Scientist: One phenylalanine stands out as the only aromatic side chain in this site on the toxin Cry1Ac domain D-VI-related protein from Enterococcus hirae. Facing it is a helical minibinder of 94 residues.

Target: MTVNAAQQVTVSDSTVRNAVEAVNNLFTDNTYTTLSPNTTTETIKEARTLILKAVGKCDIVHLSNLCKKAESLLLESTNSVDSAVLNAVEAVNNLFTDNT

Starting binder: SKVEKVLEDYNALSVTTRKILLQMMAILARVNIPKYEDFEKKSRDELLKTLSALLSLVKHNGVGAPVDEFIKVARKEGNKDGLAALEIIKDYLN

Predicted complex (target, then binder):
């Protein structure tokens, strides 16, 4: 019923649909700016699991980026103190940035 | 080195399976998924540095048990490309 996700993908594949639904459920609405009150590190991990299963079946890039956004928002709200991990993530992201 | 082995295994894969491996490593490392074409443009030295950083994050994130579960799923579903990619990641983690 609710097929309005971050991307319009083929909804006949339950693996793809499950990934889309899990990502959408991390947020309160389709602006993807505010986490659902039920979002935890576990629900984000579950969404990543479903995205990983969908690799090769649909374009999962936007879904994966939304999971990363949800994780960042959750870390901000919980006052995470592991700066060494954050620095390593930023360093790897800088290796993949578009340099055109 | 273990990173050089990953690059050698990557180069032996089809384009489809290379894309899947790259996406899976990025997901497991919790980083943005890079554009495949940008990754393929890199020199060997750049690829080794990139893979070293990426696989370091995958290892730090402690994904060994999840990778084992994903292999079971890929095998059950007959996902040969996904299985090949996951086994390369598992070999690095061991």
């Amino acid at each position: 019923m609710t097929v309005n996700a971050a991307q319009q993908v083929t909804v006949s594949d339950s693996t793809v649909r499950n990934a889309v639904e899990a990502v959408n459920n991390l947020f309160t609405d389709n602006t993807y700016t505010t986490l659902s009150p039920n979002t935890t590190t576990e629900t984000i991990k579950e969404a990543r699991t479903l995205i990983l299963k969908a690799v090769g079946k649909c374009d999962i890039v936007h879904l994966s980026n939304l999971c990363k956004k949800a994780e960042s928002l959750l870390l901000e709200s919980t006052n995470s103190v592991d700066s060494a991990v954050l620095n390593a993530v930023e360093a790897v992201n800088n290796l993949f940035t578009d340099n055109t | 080195s273990k990173v050089e082995k990953v690059l050698e295994d990557y180069n032996a894969l089809s384009v489809t399976t290379r894309k899947i491996l790259l996406q899976m490593m990025a997901i497991l490392a919790r980083v943005n998924i890079p554009k495949y074409e940008d990754f393929e443009k890199k020199s060997r030295d750049e690829l080794l540095k990139t893979l070293s950083a990426l696989l370091s994050l995958v290892k730090h994130n402690g994904v060994g048990a999840p990778v084992d579960e994903f292999i079971k799923v890929a095998r059950k579903e007959g996902n040969k490309d996904g299985l090949a990619a996951l086994e390369i990641i598992k070999d690095y983690l061991n």

How do they meet?

Colleague: That phenylalanine is target F96, surrounded by binder V31, P34, T50 and L54. The binder's second helix lies across target L52, V55 and I60, with charged residues nearby. All the structures and outcomes here are computed, not measured.

Scientist: The first trial is K42→I, in a binder loop where the lysine only grazes target L95. What is your verdict: a help, a hindrance, or neither?

Colleague: A predicted hindrance, so the start remains the running best. The variant has no reliable placement on the target, which leaves the cause unclear.

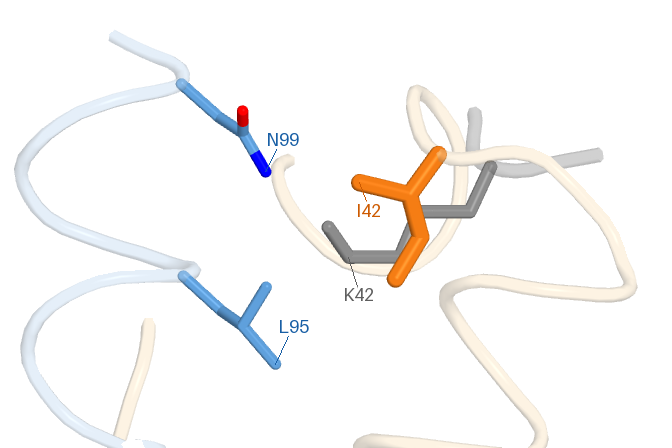
K42→I near target L95 and N99, with the old side chain gray, the new one orange and target residues blue. In every panel, a dashed line is a polar contact in that particular model; only those that persist from model to model count as bonds in the text.

Scientist: Binder G82, in helix 6, makes no consistent target contact. Does G82→Q make this a weaker binder?

Colleague: Far stronger, in fact, by prediction, and it becomes the running best. The glutamine hydrogen-bonds to the backbone of target K53 and V55, probably supplying an anchor where glycine has no side chain to offer.

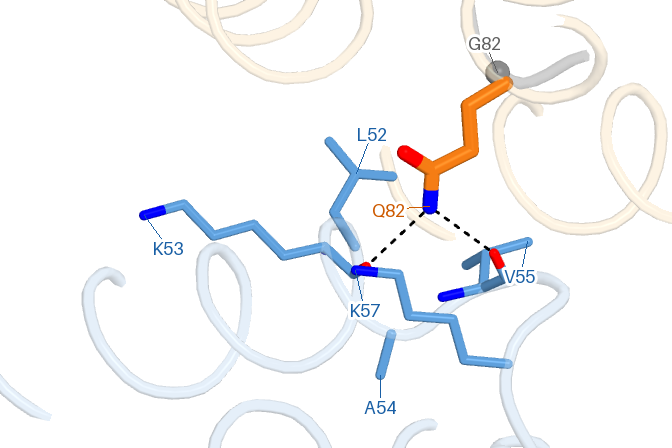
G82→Q beside target K53, V55 and K57.

Scientist: Binder F70, in helix 5, rests against target T49, L52 and K53. Does F70→A reduce binding?

Colleague: No, it increases predicted binding and is carried forward. Alanine touches only target L52, while binder I27 shifts from that leucine to target I51 and I60. Removing the ring may let the neighboring helices settle better.

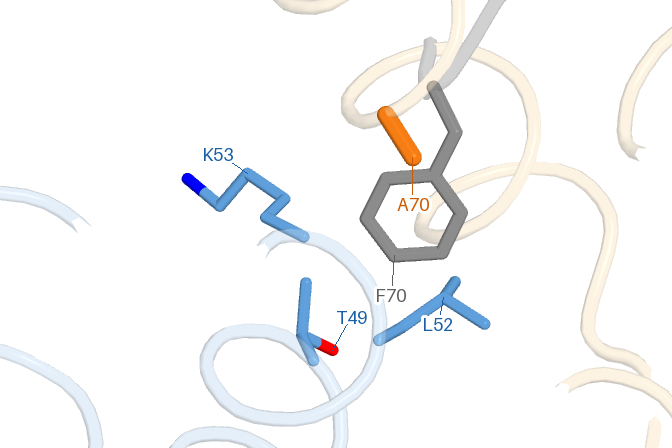
F70→A beside target T49, L52 and K53.

Scientist: Binder loop residue I33 contacts target I60, V61 and S64, and binder Q82 holds the backbone of target K53 and V55. Tell me plainly whether I33→F + Q82→W helps or harms.

Colleague: It harms predicted binding badly and is dropped. No dependable complex emerges. Both replacements add bulk, and tryptophan removes the side-chain amide, but either could be responsible.

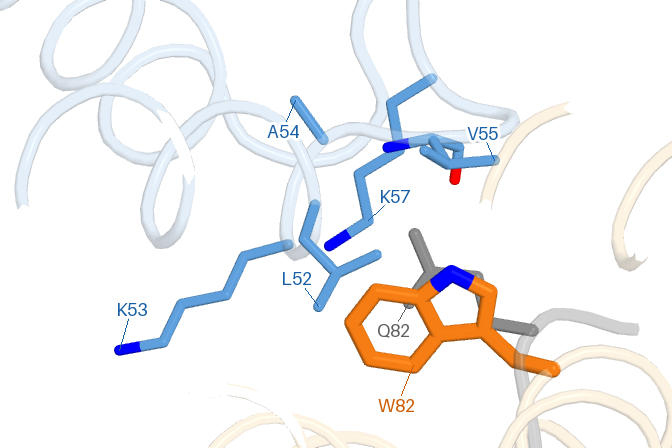
Q82→W near target K53, V55 and K57.

Scientist: Binder P66, in helix 5, touches target T49. Say whether P66→A hurts or helps.

Colleague: Neither, as modelled, so proline stays. Alanine touches the same threonine, suggesting that this contact does not need the proline ring.

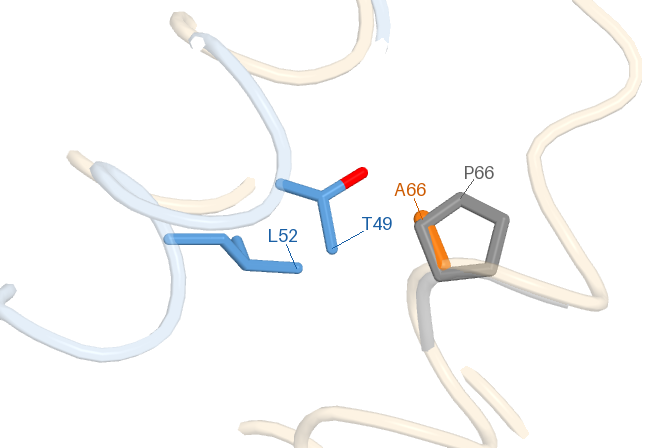
P66→A beside target T49 and L52.

Scientist: Binder I27, in helix 2, sits against target R48, I51 and I60. Is I27→W worse than the running best?

Colleague: No, it is predicted to be about equivalent, and isoleucine stays. Tryptophan hydrogen-bonds with target R48 and spreads over I51, L52, S64 and C67. However, binder Q23, V31 and I33 give up contacts, so gains and losses may cancel.

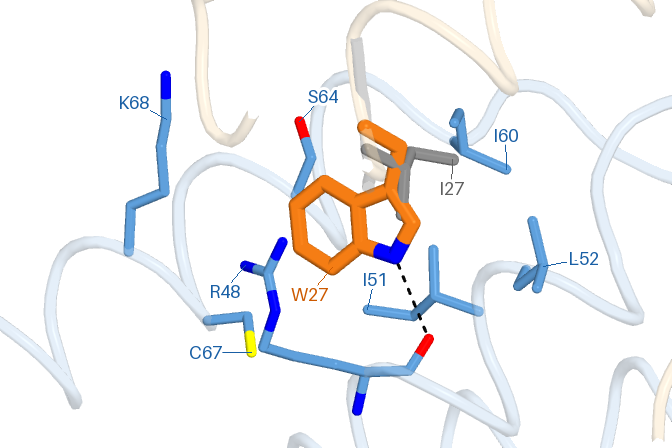
I27→W among target R48, I51, L52, I60, S64 and C67.

Scientist: Binder D38, in helix 3, brushes target F96 and N99, while binder V67, in helix 5, just reaches target L52. Is D38→E + V67→I a help, a hindrance, or neither?

Colleague: Neither, really, in the prediction, and the pair is left behind. Glutamate approaches the like-charged target D98, and isoleucine still only skims target L52. Both preserve side-chain character at marginal contacts, which may explain the tie.

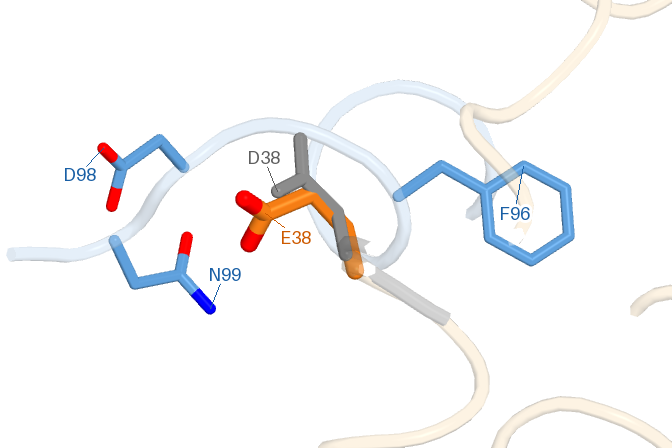
D38→E near target F96, D98 and N99.

Scientist: In the running best, binder K42 now hydrogen-bonds to the backbone of target L95 and leans on F96. Does K42→F make a weaker binder?

Colleague: Not weaker, just about equivalent as computed, so lysine stays. The ring makes only glancing contact with target L95, but binder D38 gains hydrogen bonds to target T97, possibly compensating.

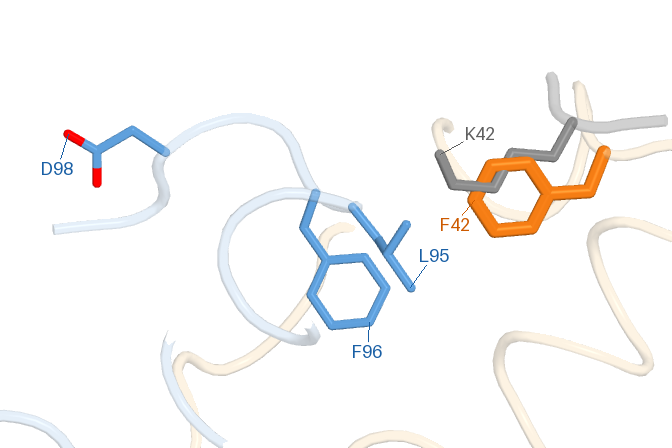
K42→F near target L95, F96 and D98.

Scientist: Binder M24, in helix 2, lies against target L52 and V55. Does M24→F reduce binding?

Colleague: Yes, predicted binding falls sharply, and methionine stays. The variant finds no convincing docked position. A flexible chain may fit this hydrophobic patch where a broad, rigid ring cannot.

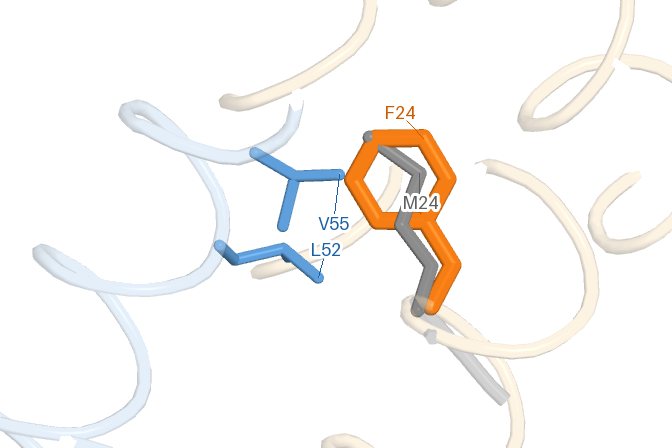
M24→F beside target L52 and V55.

Scientist: Binder F39, in helix 3, presses against target F96. Tell me plainly whether F39→D helps or harms.

Colleague: It harms predicted binding greatly and is discarded. There is no trustworthy arrangement to inspect, but burying a carboxylate against an aromatic ring would probably cost it favorable contact with water.

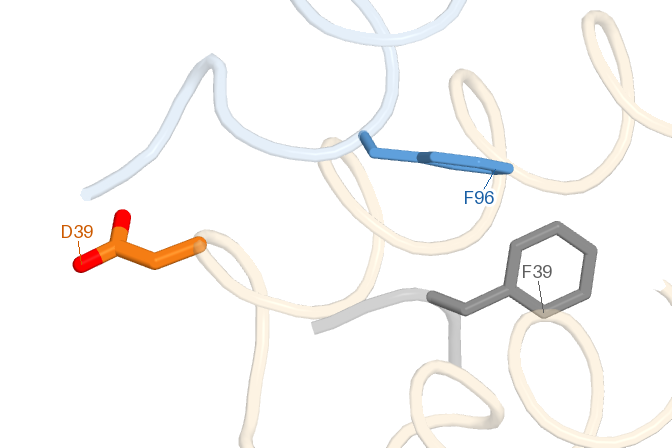
F39→D beside target F96, with the variant laid onto the earlier design's pose.

Scientist: Take that same binder phenylalanine against target F96, and say whether F39→V hurts or helps.

Colleague: It helps in the prediction and joins the running best. Valine keeps the contact, binder K42 gains a hydrogen bond to the backbone of target F96, and binder Q23 reaches target V55. The position seems to need a hydrophobic side chain, with a smaller one letting its neighbors approach.

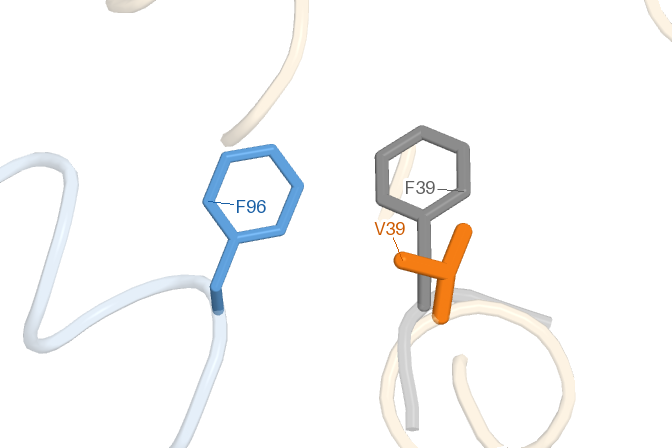
F39→V beside target F96.

Scientist: Binder D38 now lightly touches target F96 and T97. Is D38→N worse than the running best?

Colleague: Yes, far worse as modelled, so aspartate stays. Asparagine remains at the fringe, but binder K42 loses its bond to target F96, and binder I27 and I33 leave target I60. Since glutamate is tolerated in the earlier pair, negative charge may help organize this region, though the local contacts do not explain so large a drop.

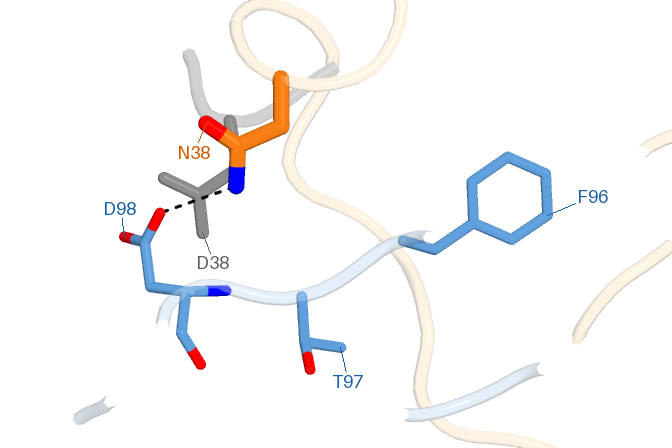
D38→N near target F96, T97 and D98.

Scientist: Binder K42 hydrogen-bonds to the backbone of both target L95 and F96, and rests on the latter. Your verdict on K42→R: help, hindrance, or neither?

Colleague: A predicted hindrance, and lysine stays. Arginine keeps only the bond to target L95, so positive charge alone seems insufficient. With isoleucine also worse but phenylalanine tolerated in earlier designs, no simple rule of size or charge fits.

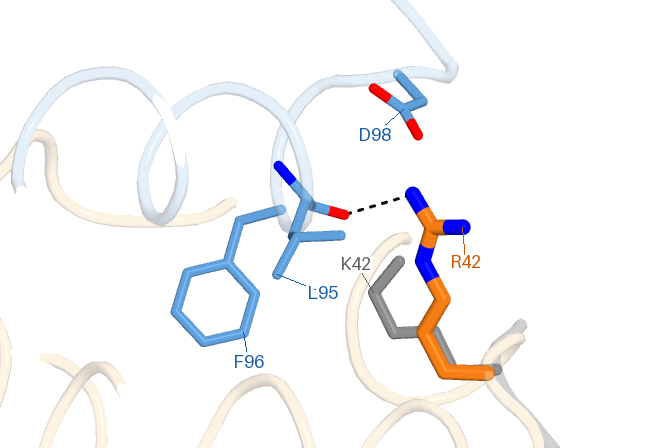
K42→R near target L95, F96 and D98.

Scientist: Binder loop residue R30 forms a salt bridge with target E71 while lying against the positive target R48. Does R30→Q weaken the binder?

Colleague: No, it is expected to bind about equally, and arginine stays. Glutamine loses the salt bridge but hydrogen-bonds to target R48. Giving up an attraction along with a repulsion may be an even trade.

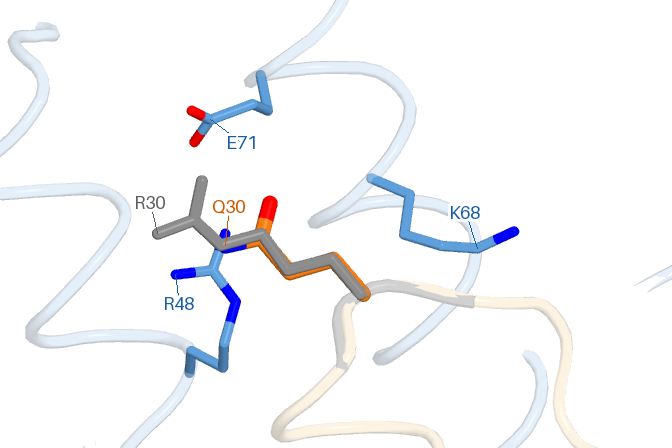
R30→Q near target R48, K68 and E71.

Scientist: In helix 2, binder Q23 touches target V55 and I60, and binder M24 covers target L52 and V55. Does Q23→I + M24→I reduce binding?

Colleague: Yes, predicted binding drops steeply, and neither is kept. No credible bound structure results. Branching near the backbone may suit this patch poorly, but the trial cannot separate the two replacements.

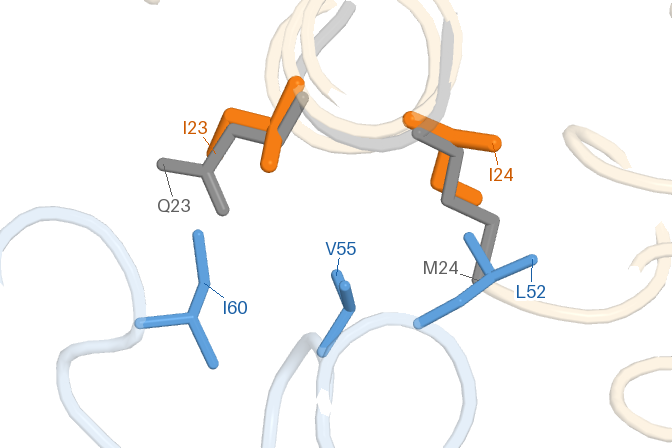
Q23→I + M24→I beside target L52, V55 and I60.

Scientist: Binder I33 meets target I60, V61 and S64, while binder T50, in helix 4, meets target L95 and F96. Does I33→L + T50→S help or harm?

Colleague: It harms predicted binding and is set aside. Leucine loses target S64, and serine loses target L95. The altered branching, the missing methyl group, or both may loosen the fit.

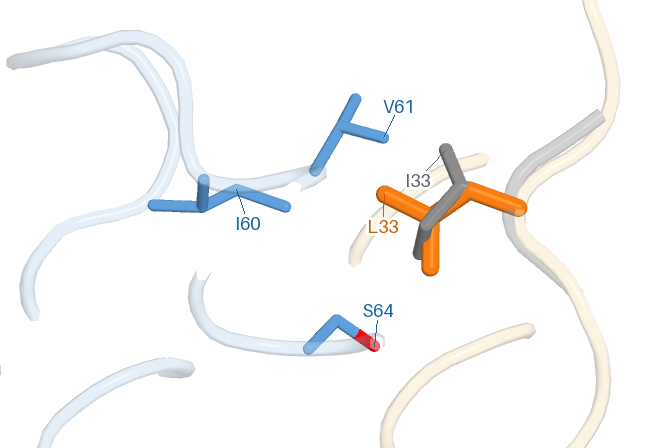
I33→L beside target I60, V61 and S64.

Scientist: Binder Q82 hydrogen-bonds to the backbone of target K53 and V55. Say whether Q82→K hurts or helps.

Colleague: It hurts severely in the prediction, so glutamine stays. Lysine keeps those bonds, yet binder I20, Q23 and I33 lose contacts. A positive charge near target K53 and K57 is a plausible cause, suggesting that this spot prefers a neutral hydrogen-bond donor.

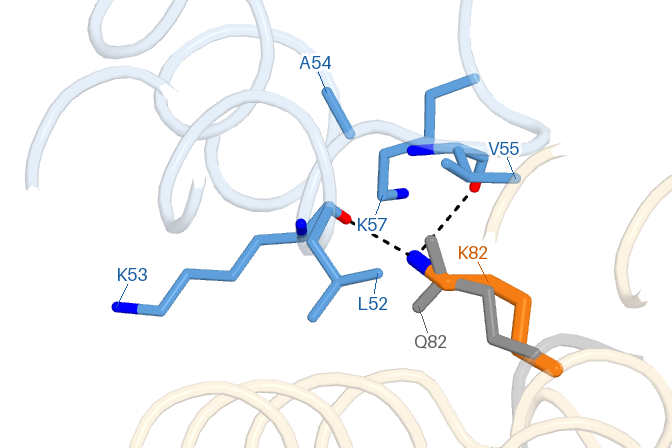
Q82→K beside target K53, V55 and K57.

Scientist: Binder R30 pairs with target E71 beside R48, and its loop neighbor, binder N32, hydrogen-bonds to target K68 and N93. Is R30→K + N32→D worse than the running best?

Colleague: No, it is predicted to be better, and both are kept. Lysine preserves the bridge to target E71, while aspartate forms one with target K68 and adds a hydrogen bond to N93. The new charge pair is a plausible contributor, but neither replacement is tested alone.

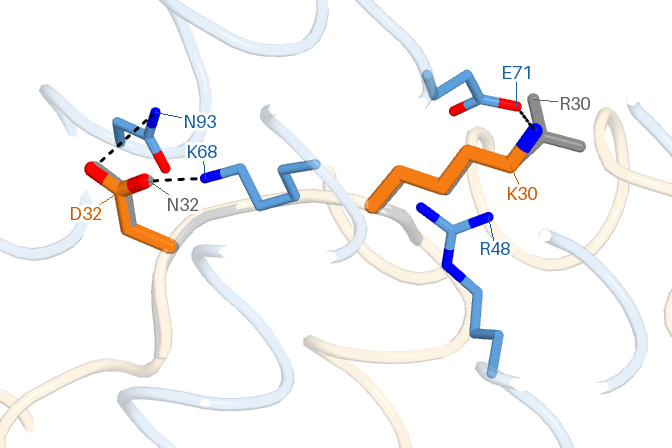
R30→K + N32→D near target R48, K68, E71 and N93.

Scientist: Which design comes out best overall?

Colleague: The one carrying R30→K + N32→D + F39→V + F70→A + G82→Q, which is predicted to bind far better than the start, with a confidently modelled interface.

Final binder: SKVEKVLEDYNALSVTTRKILLQMMAILAKVDIPKYEDVEKKSRDELLKTLSALLSLVKHNGVGAPVDEAIKVARKEGNKDQLAALEIIKDYLN

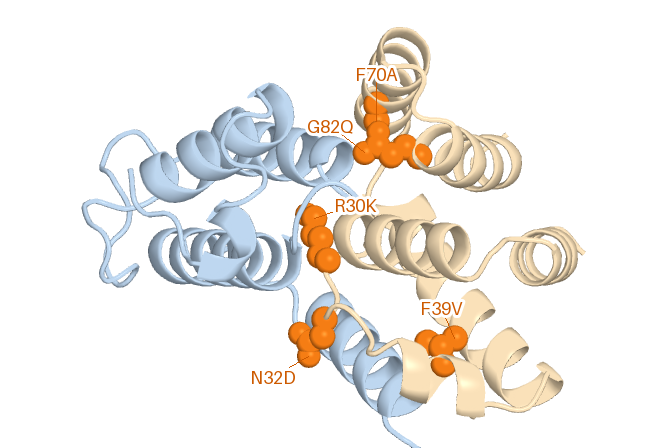
The final complex, with the target pale blue, the binder pale orange and side chains that differ from the start as orange spheres.

Scientist: So what does this target want from a binder?

Colleague: The predictions favor well-fitted hydrophobic contact in two regions. Binder I20, Q23, M24, I27 and I33 cover the surface around target L52, V55 and I60, with flexible methionine preferred at 24. Binder P34, V39, T50 and L54 enclose target F96. Smaller side chains can serve better, as with valine at binder position 39 and alanine at 70, while extra bulk at 27 brings no clear gain.

Around those patches, they favor neutral glutamine at binder position 82 to reach the target backbone, an acidic residue at 38, and lysine over arginine or isoleucine at 42. Binder K30 and D32, taken together, complement target E71 and K68.

They argue against an aromatic ring at binder position 24, a carboxylate at 39 and lysine at 82. Even conservative replacements deserve caution, since asparagine for aspartate at 38 costs a great deal of predicted binding from the very edge of the interface.